# Mutating a nanobody against dihydroneopterin aldolase

The target is 7,8-dihydroneopterin aldolase, a folate biosynthesis enzyme, from a Saprospiraceae bacterium.

Target sequence: MVTIALKGMRFHSFHGYYAEEQSVGNNYEVDVIIQTELDLHTLSDDLTNTINYETIYGICKDRMIKPVRLIETVAKSILDDLCGLPEVAHCKISIRKMNPLLGGLVDYALVEMQS

Starting nanobody: QVQLQESGGGLVQAGGSLRLSCAASGSVFGIYQMGWYRQAPGKLRELVAAITDSGSTYYADSVKGRFTISRDNAKNTVYLQMNSLKAEDTAVYYCNAVLYRNREFTQYWGQGTQVTVSS

In silico complex, binder last:
């Protein structure tokens, strides 16, 4: 079992329940962790036996451009897309909404999901 | 600094078409996304359409099938083709650019161009 991750992917997106969030947008940081079914005894130096980082990033970017009201909705969509990739045993996604409008100083609000 | 200049607004009859343009000038490297917003009097500004640096697009439900966003990277210009215009499309349309540089997102806005759809 091999773990493949992209952490710290940064997006500016217009998700949110409140109208101000939908018009001004927020900064987001996304982590994806994938556990694969790669056999360590038969590993080759070839992309055909591993998950392409560009594919993971593309999935995240395409979903993050479409505004949703609840971050859970976009997290679920990304998780479903990732779990549909071949050779994926387990997926975990974390989405951090940076500097959320909560009436106090909070670094981020987190939504985390896994398969 | 980035300056955004909209053009192409005006008065058009319902069912007609307009094409908005927005040219970005200044320090334009690192454009992450460009888009169009609109604001009618007494209403909040809303996202109409957006296009990313990789070409992915988004459209608000109210304009899908009628509006098309596109870009010309050589000119740092984004376009909004607006077909089958309705009175509800009357608003000031603003160009927006989101840049990612030095690990920070920065937004820039144009001055807006009026679109008025008459019956």
């Amino acid at each position: 079992m091999v773990t493949i991750a992209l952490k710290g992917m940064r997006f500016h997106s217009f998700h949110g329940y409140y109208a101000e969030e939908q018009s001004v947008g927020n900064n987001y940081e996304v982590d994806v962790i994938i556990q694969t079914e790669l056999d360590l005894h038969t590993l080759s130096d070839d992309l055909t036996n591993t998950i392409n980082y560009e594919t993971i990033y593309g999935i995240c970017k395409d979903r993050m451009i479409k505004p949703v009201r609840l971050i859970e909705t976009v997290a679920k969509s990304i998780l479903d897309d990732l779990c549909g990739l071949p050779e994926v045993a387990h997926c975990k996604i974390s989405i951090r909404k940076m500097n959320p409008l909560l009436g106090g100083l909070v670094d981020y609000a987190l939504v985390e999901m896994q398969s | 600094q980035v300056q955004l200049q909209e053009s192409g607004g005006g008065l058009v009859q319902a069912g007609g078409s307009l094409r908005l343009s927005c040219a970005a000038s200044g320090s334009v490297f690192g454009i992450y996304q460009m888009g169009w917003y609109r604001q009618a009097p007494g209403k909040l500004r809303e996202l109409v359409a957006a296009i990313t640096d990789s070409g992915s697009t988004y459209y608000a439900d109210s304009v899908k099938g009628r509006f098309t966003i596109s870009r010309d990277n050589a000119k740092n210009t984004v376009y909004l083709q607006m077909n089958s215009l309705k009175a509800e499309d009357t608003a000031v349309y603003y160009c927006n650019a989101v840049l990612y540089r030095n690990r920070e997102f920065t937004q820039y806005w144009g001055q807006g161009t009026q679109v008025t759809v008459s019956s």

The site includes strand residues Arg10 to Ser13 and Asn27, loop residues Phe14, Glu21 to Val24 and Pro67, and helical Lys61 and Ile65. Both chains are numbered sequentially, without an antibody numbering scheme.

All structures and binding effects here are computed, not measured. Each candidate carries mutations in the nanobody's binding loops (CDR1 to CDR3) and is compared with the incumbent, the best design so far. The first incumbent, the starting nanobody, cannot be placed reliably on the target, so its contacts are unknown.

## Tyrosine 32 to glutamine, serine 54 to phenylalanine, tyrosine 58 to glutamine

CDR1 and CDR2 each lose an aromatic ring, while position 54 gains one. The candidate ranks lower, and its placement is too uncertain to explain why.

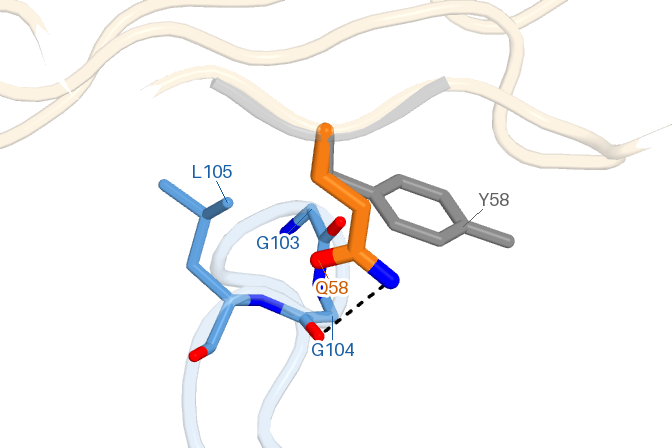
Tyrosine 58 to glutamine near target Gly103, Gly104 and Leu105, with the old binder overlaid on the new pose (old side chain gray, new orange, target blue). Dashes in these pictures mark polar contacts in a single prediction; a bond that most other predictions lack is treated as absent in the text.

## Glutamine 33 to threonine, alanine 50 to isoleucine

Branched side chains enter CDR1 and CDR2. Computed binding goes down, again without a dependable pose.

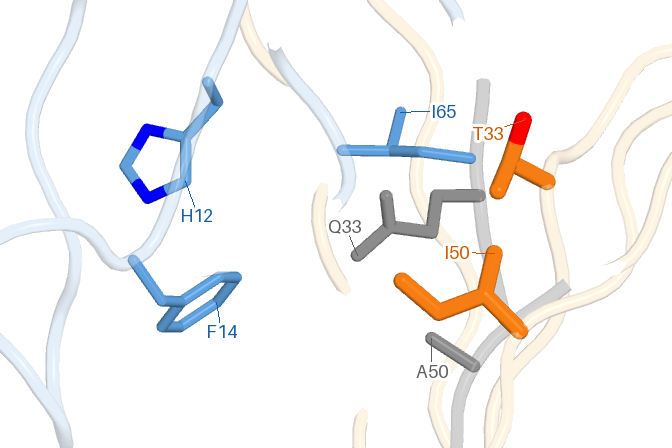
Both mutations beside target His12, Phe14 and Ile65.

## Threonine 52 to tyrosine, serine 54 to glutamine, asparagine 102 to arginine

CDR2 gains bulk and CDR3 a positive charge. The candidate scores level with the incumbent, which stays. A pose does emerge: Tyr52 rests on target Ile65, Gln54 grazes target Lys61, and Arg102 finds no lasting partner.

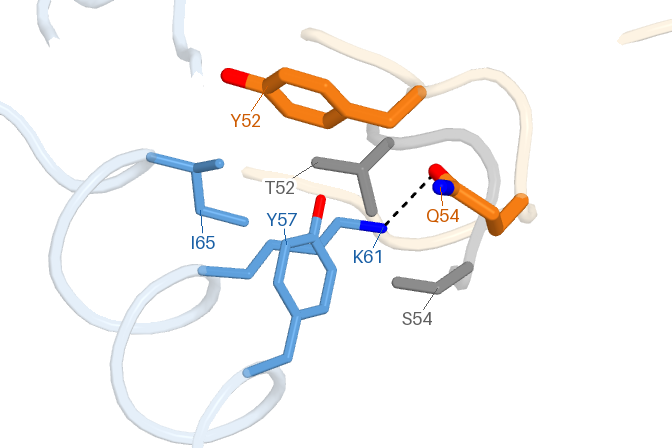
Threonine 52 to tyrosine and serine 54 to glutamine, with target Tyr57, Lys61 and Ile65.

## Aspartate 53 to threonine, serine 54 to threonine, phenylalanine 105 to leucine, glutamine 107 to arginine

CDR2 loses an acid, while CDR3 loses a ring and gains a charge. The set is predicted to be harmful and leaves the pose unresolved.

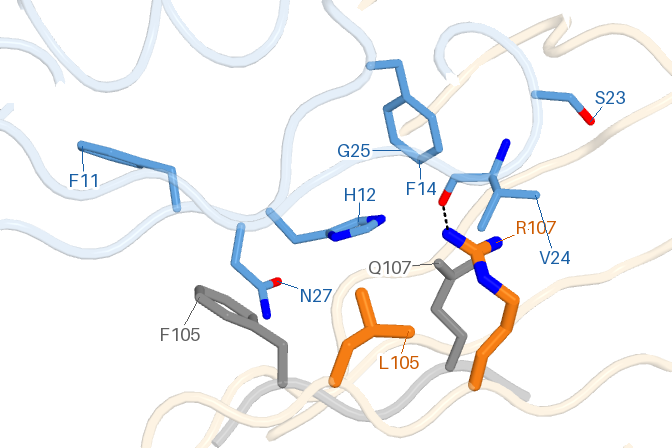
Phenylalanine 105 to leucine and glutamine 107 to arginine, near target His12, Val24 and Asn27.

## Threonine 52 to serine, tyrosine 100 to phenylalanine, glutamine 107 to serine

Side chains in CDR2 and CDR3 are trimmed. Computed binding is essentially unchanged, placement remains uncertain, and the incumbent stays.

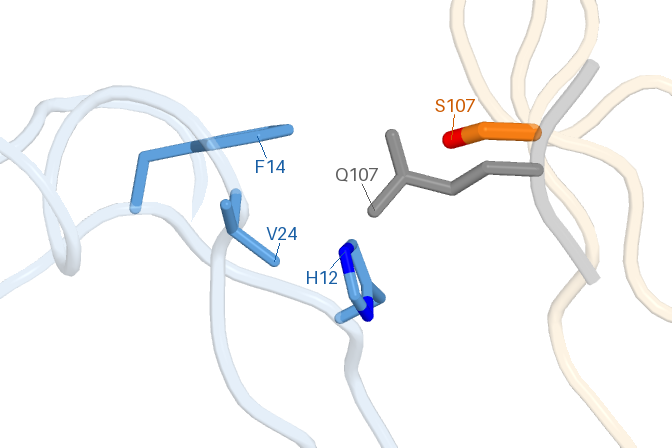
Glutamine 107 to serine, with target His12, Phe14 and Val24.

## Threonine 52 to serine, serine 56 to lysine, tyrosine 58 to histidine

These mutations make CDR2 more polar. The candidate scores below the incumbent and offers no trustworthy contacts to interpret.

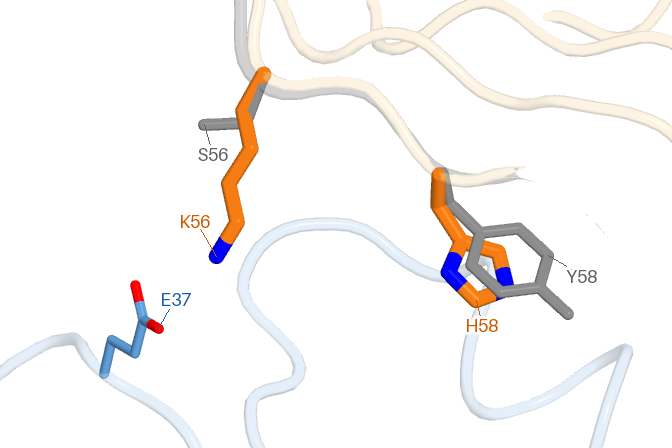
Serine 56 to lysine and tyrosine 58 to histidine near target Glu37, with the old binder overlaid on the new pose.

## Threonine 52 to tyrosine, serine 54 to glutamine, tyrosine 58 to valine

CDR2 gains a ring at one position and loses one at another. The candidate is predicted to bind far more tightly and becomes the incumbent.

Tyr52 hydrogen-bonds to the backbone of target His12 and lies against target Ile65. Val58 meets target Pro67, while Gln54 only brushes target Lys61 and Ile65. Tyr52 and Gln54 brought no gain alongside Arg102, so the difference lies in adding Val58, keeping Asn102, or both. Plausibly, compact valine suits the nonpolar proline and lets Tyr52 reach the strand.

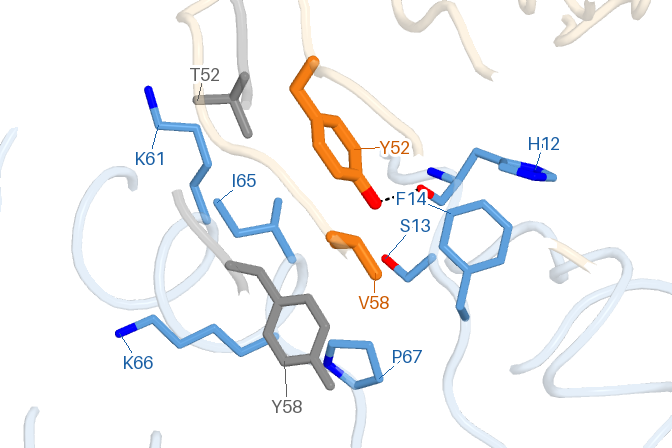
Threonine 52 to tyrosine and tyrosine 58 to valine, with target His12, Ile65 and Pro67.

## Serine 56 to tyrosine, valine 58 to threonine, arginine 103 to glycine

Ser56 skims target Ile65, and Val58 covers target Pro67. Arg103 lies against target Arg10 and makes a backbone hydrogen bond with it, despite their like charges.

Computed binding falls steeply and the pose becomes unreliable. Crowding at 56, polarity at 58 or added loop flexibility at 103 could each contribute.

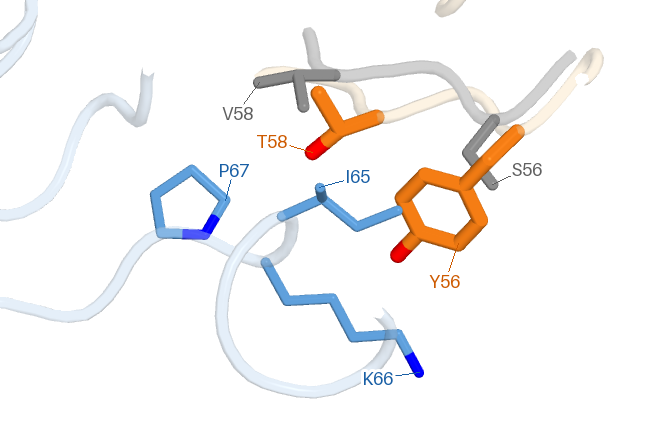
Serine 56 to tyrosine and valine 58 to threonine, with target Ile65, Lys66 and Pro67.

## Glutamine 33 to isoleucine, valine 58 to tryptophan, valine 98 to tyrosine, tyrosine 100 to glutamine

The original residues touch target Phe14, Pro67, His12 and Arg10, respectively. The candidate ranks far lower, with no credible placement. Large rings may not fit where the valines sit, though no mutation is isolated.

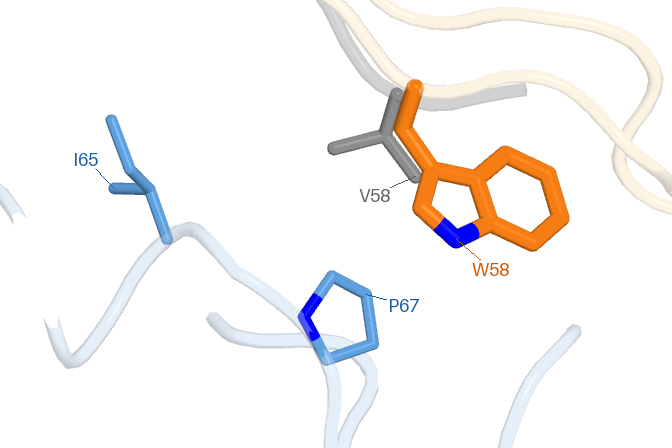
Valine 58 to tryptophan, with target Ile65 and Pro67.

## Alanine 50 to valine, tyrosine 52 to tryptophan, arginine 103 to glycine

Ala50 contacts target Phe14, Tyr52 bridges target His12 and Ile65, and Arg103 adjoins target Arg10. Predicted binding is much weaker, and the pose is lost. Tryptophan lacks tyrosine's hydroxyl, and extra bulk at 50 and 52 may crowd the interface.

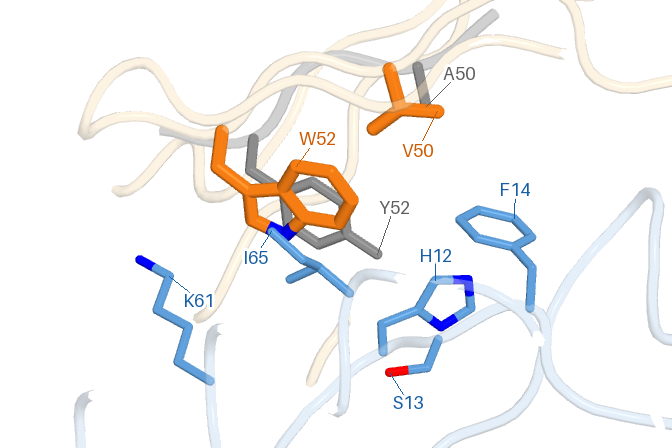
Alanine 50 to valine and tyrosine 52 to tryptophan, with target His12, Phe14 and Ile65.

## Tyrosine 32 to isoleucine, glutamine 33 to threonine

In CDR1, Tyr32 lies on target Phe11 and His12 and hydrogen-bonds to the latter's backbone, while Gln33 touches target Phe14. The pair is predicted to be very harmful, leaving no clear pose. Isoleucine's side chain cannot hydrogen-bond, a likely cost, although Thr33 may share responsibility.

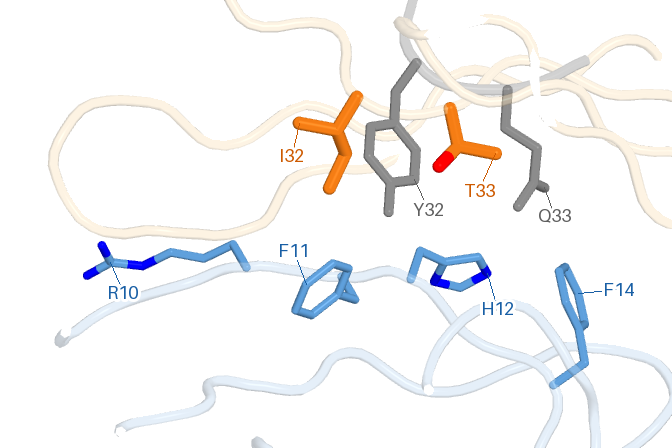
Both mutations beside target Phe11, His12 and Phe14.

## Tyrosine 52 to threonine, valine 58 to tyrosine, valine 98 to isoleucine, arginine 103 to glycine

Positions 52 and 58, which engage target His12, Ile65 and Pro67, revert to their starting residues. Val98 touches target His12, and Arg103 target Arg10. The candidate scores below the incumbent.

Thr52 contacts target Lys61 and Ile65 but loses the backbone hydrogen bond. Tyr58 spreads across target Ile65 to Pro67, and Ile98 reaches target His12 and Phe14, while binder Gln33 and Leu47 leave Phe14. Broader packing apparently fails to compensate. The pose survives with Gly103 barely reaching target Arg10, so that glycine alone need not abolish it.

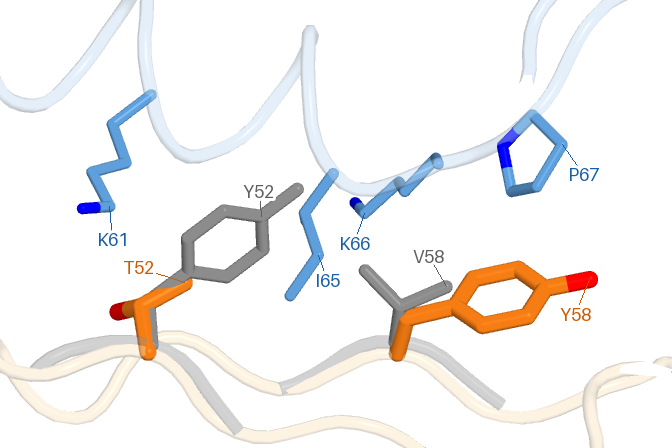
Tyrosine 52 to threonine and valine 58 to tyrosine near target Lys61, Ile65 and Pro67, with the old binder overlaid on the new pose.

## Glutamine 33 to leucine, tyrosine 52 to valine, arginine 103 to glutamate

The outgoing residues meet target Phe14, His12 and Ile65, and Arg10, in that order. Computed binding goes down. Leu33 keeps target Phe14, and Glu103 hardly touches target Arg10. Val52 retains target Ile65 but cannot hydrogen-bond to the strand, a plausible source of the loss.

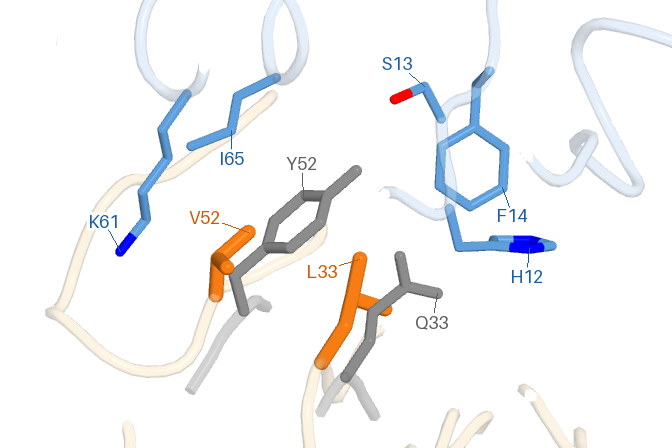
Glutamine 33 to leucine and tyrosine 52 to valine, with target His12, Phe14 and Ile65.

## Tyrosine 52 to valine, arginine 103 to glutamine

Tyr52 holds target His12 and Ile65, and Arg103 sits against target Arg10. The candidate is predicted to bind more weakly. Gln103 only grazes its neighbor, Val52 again lacks the hydrogen bond, and binder Ala50 again leaves target Phe14. The shared valine is the likeliest cause.

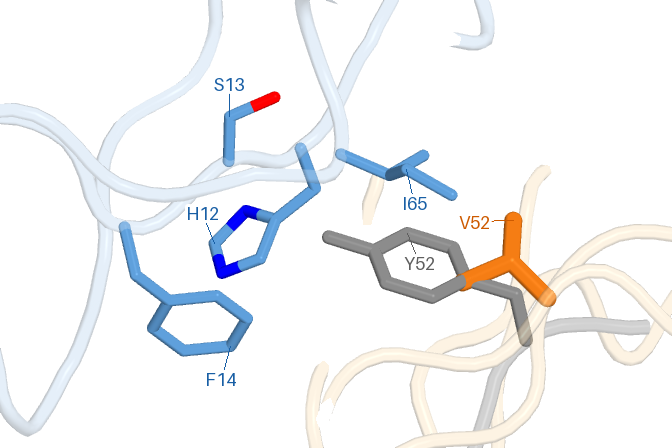
Tyrosine 52 to valine, with target His12, Phe14 and Ile65.

## Tyrosine 32 to asparagine, tyrosine 52 to tryptophan, valine 98 to glutamate, phenylalanine 105 to glutamine

All the original residues contact target His12, and Phe105 also spans target Arg10, Phe11 and Asn27. The candidate scores far below the incumbent and cannot be placed confidently. Polar replacements probably strip too much packing from the strand.

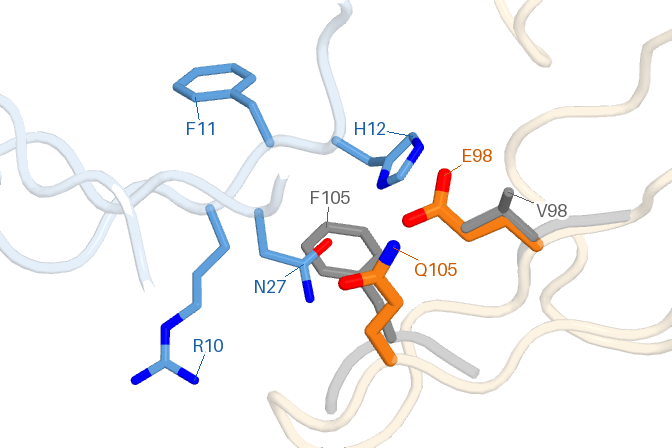
Valine 98 to glutamate and phenylalanine 105 to glutamine near target Arg10, His12 and Asn27, with the variant overlaid on the earlier pose.

## Tyrosine 32 to tryptophan, tyrosine 52 to tryptophan, tyrosine 100 to aspartate

Tyr32 and Tyr52 hydrogen-bond to the backbone of target His12, and Tyr100 rests on target Arg10. Computed binding drops sharply, with no settled pose. Aromatic character alone may be insufficient at 32 and 52, though Asp100 confounds that reading.

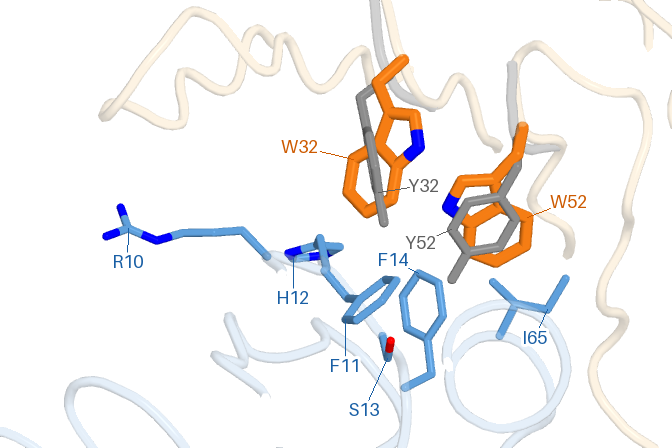
Tyrosines 32 and 52 to tryptophan, with target Phe11, His12 and Ile65, the variant overlaid on the earlier pose.

## Arginine 103 to glutamate, glutamine 107 to histidine

Arg103 holds a positive charge near target Arg10, while Gln107 lightly touches target His12 and Val24. The pair is predicted to be helpful, and both mutations carry forward.

His107 settles against both of those neighbors. Glu103 scarcely contacts target Arg10, so relief of repulsion is likelier than a salt bridge. Binder Tyr100 now hydrogen-bonds to target Arg10, and binder Gln33 to target His12. Neither mutation can take sole credit, but Glu103 appearing in a gain strengthens the case against Val52.

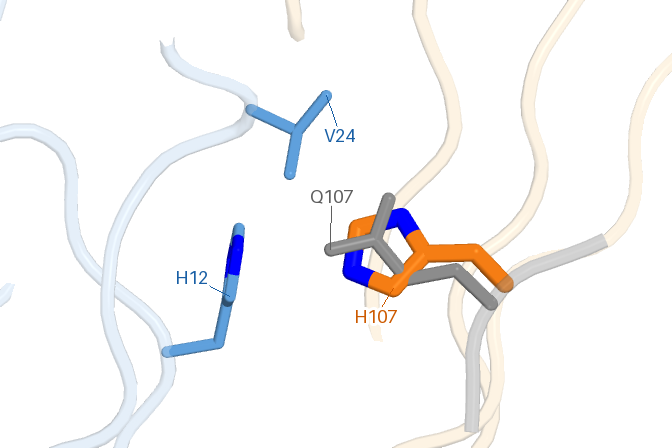
Glutamine 107 to histidine, with target His12 and Val24.

## Valine 28 to isoleucine, glycine 30 to asparagine, glutamine 33 to leucine, threonine 106 to valine

Only Gln33 has persistent contacts, hydrogen-bonding to target His12 and touching target Phe14. The candidate ranks higher and becomes the incumbent.

Leu33 gives up the hydrogen bond but keeps target Phe14, whose ring may suit a nonpolar partner. The other new residues stay off the target, and binder His107 loses target His12, so the contacts do not fully explain the gain.

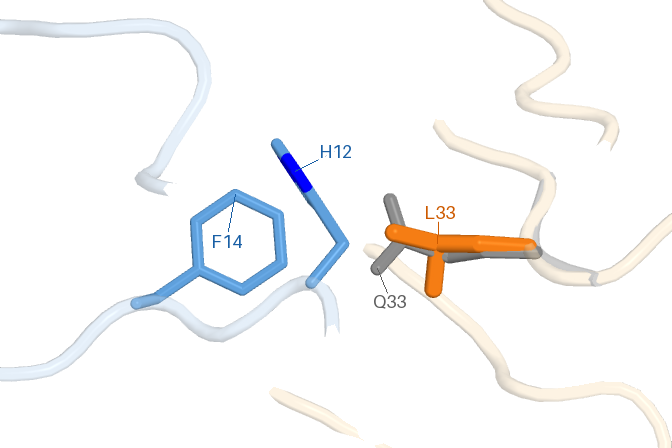
Glutamine 33 to leucine, with target His12 and Phe14.

## What the predictions favor

The best design carries Ile28, Asn30, Leu33, Tyr52, Gln54, Val58, Glu103, Val106 and His107. It is predicted to bind far more tightly than the start, with moderate confidence in its interface.

Final sequence: QVQLQESGGGLVQAGGSLRLSCAASGSIFNIYLMGWYRQAPGKLRELVAAIYDQGSTVYADSVKGRFTISRDNAKNTVYLQMNSLKAEDTAVYYCNAVLYRNEEFVHYWGQGTQVTVSS

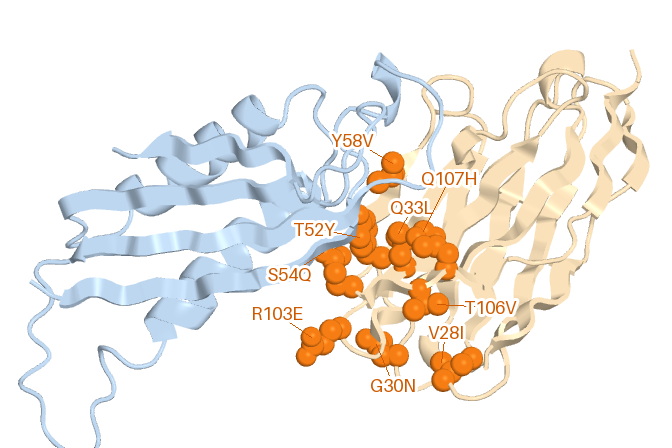
The final complex, with the target pale blue, the binder pale orange and side chains differing from the start as orange spheres.

The predictions favor tyrosines at binder positions 32 and 52, both hydrogen-bonding to the backbone of target His12. Phe105 covers the same strand, and Tyr100 supplies a ring and a hydrogen bond for target Arg10, near which an acid at 103 appears acceptable.

Around this core, they favor mostly nonpolar packing: Leu33, Ala50 and framework Leu47 on target Phe14, Val58 on target Pro67, and His107 with framework Tyr37 and Trp109 on target Val24. Small Ser56 joins Tyr52 on target Ile65.

They disfavor shortening Tyr52, replacing either core tyrosine with tryptophan, enlarging the residue facing target Pro67, and exchanging the rings at 32, 100 or 105 for polar side chains. These cautions are inferences, since every such mutation comes with others.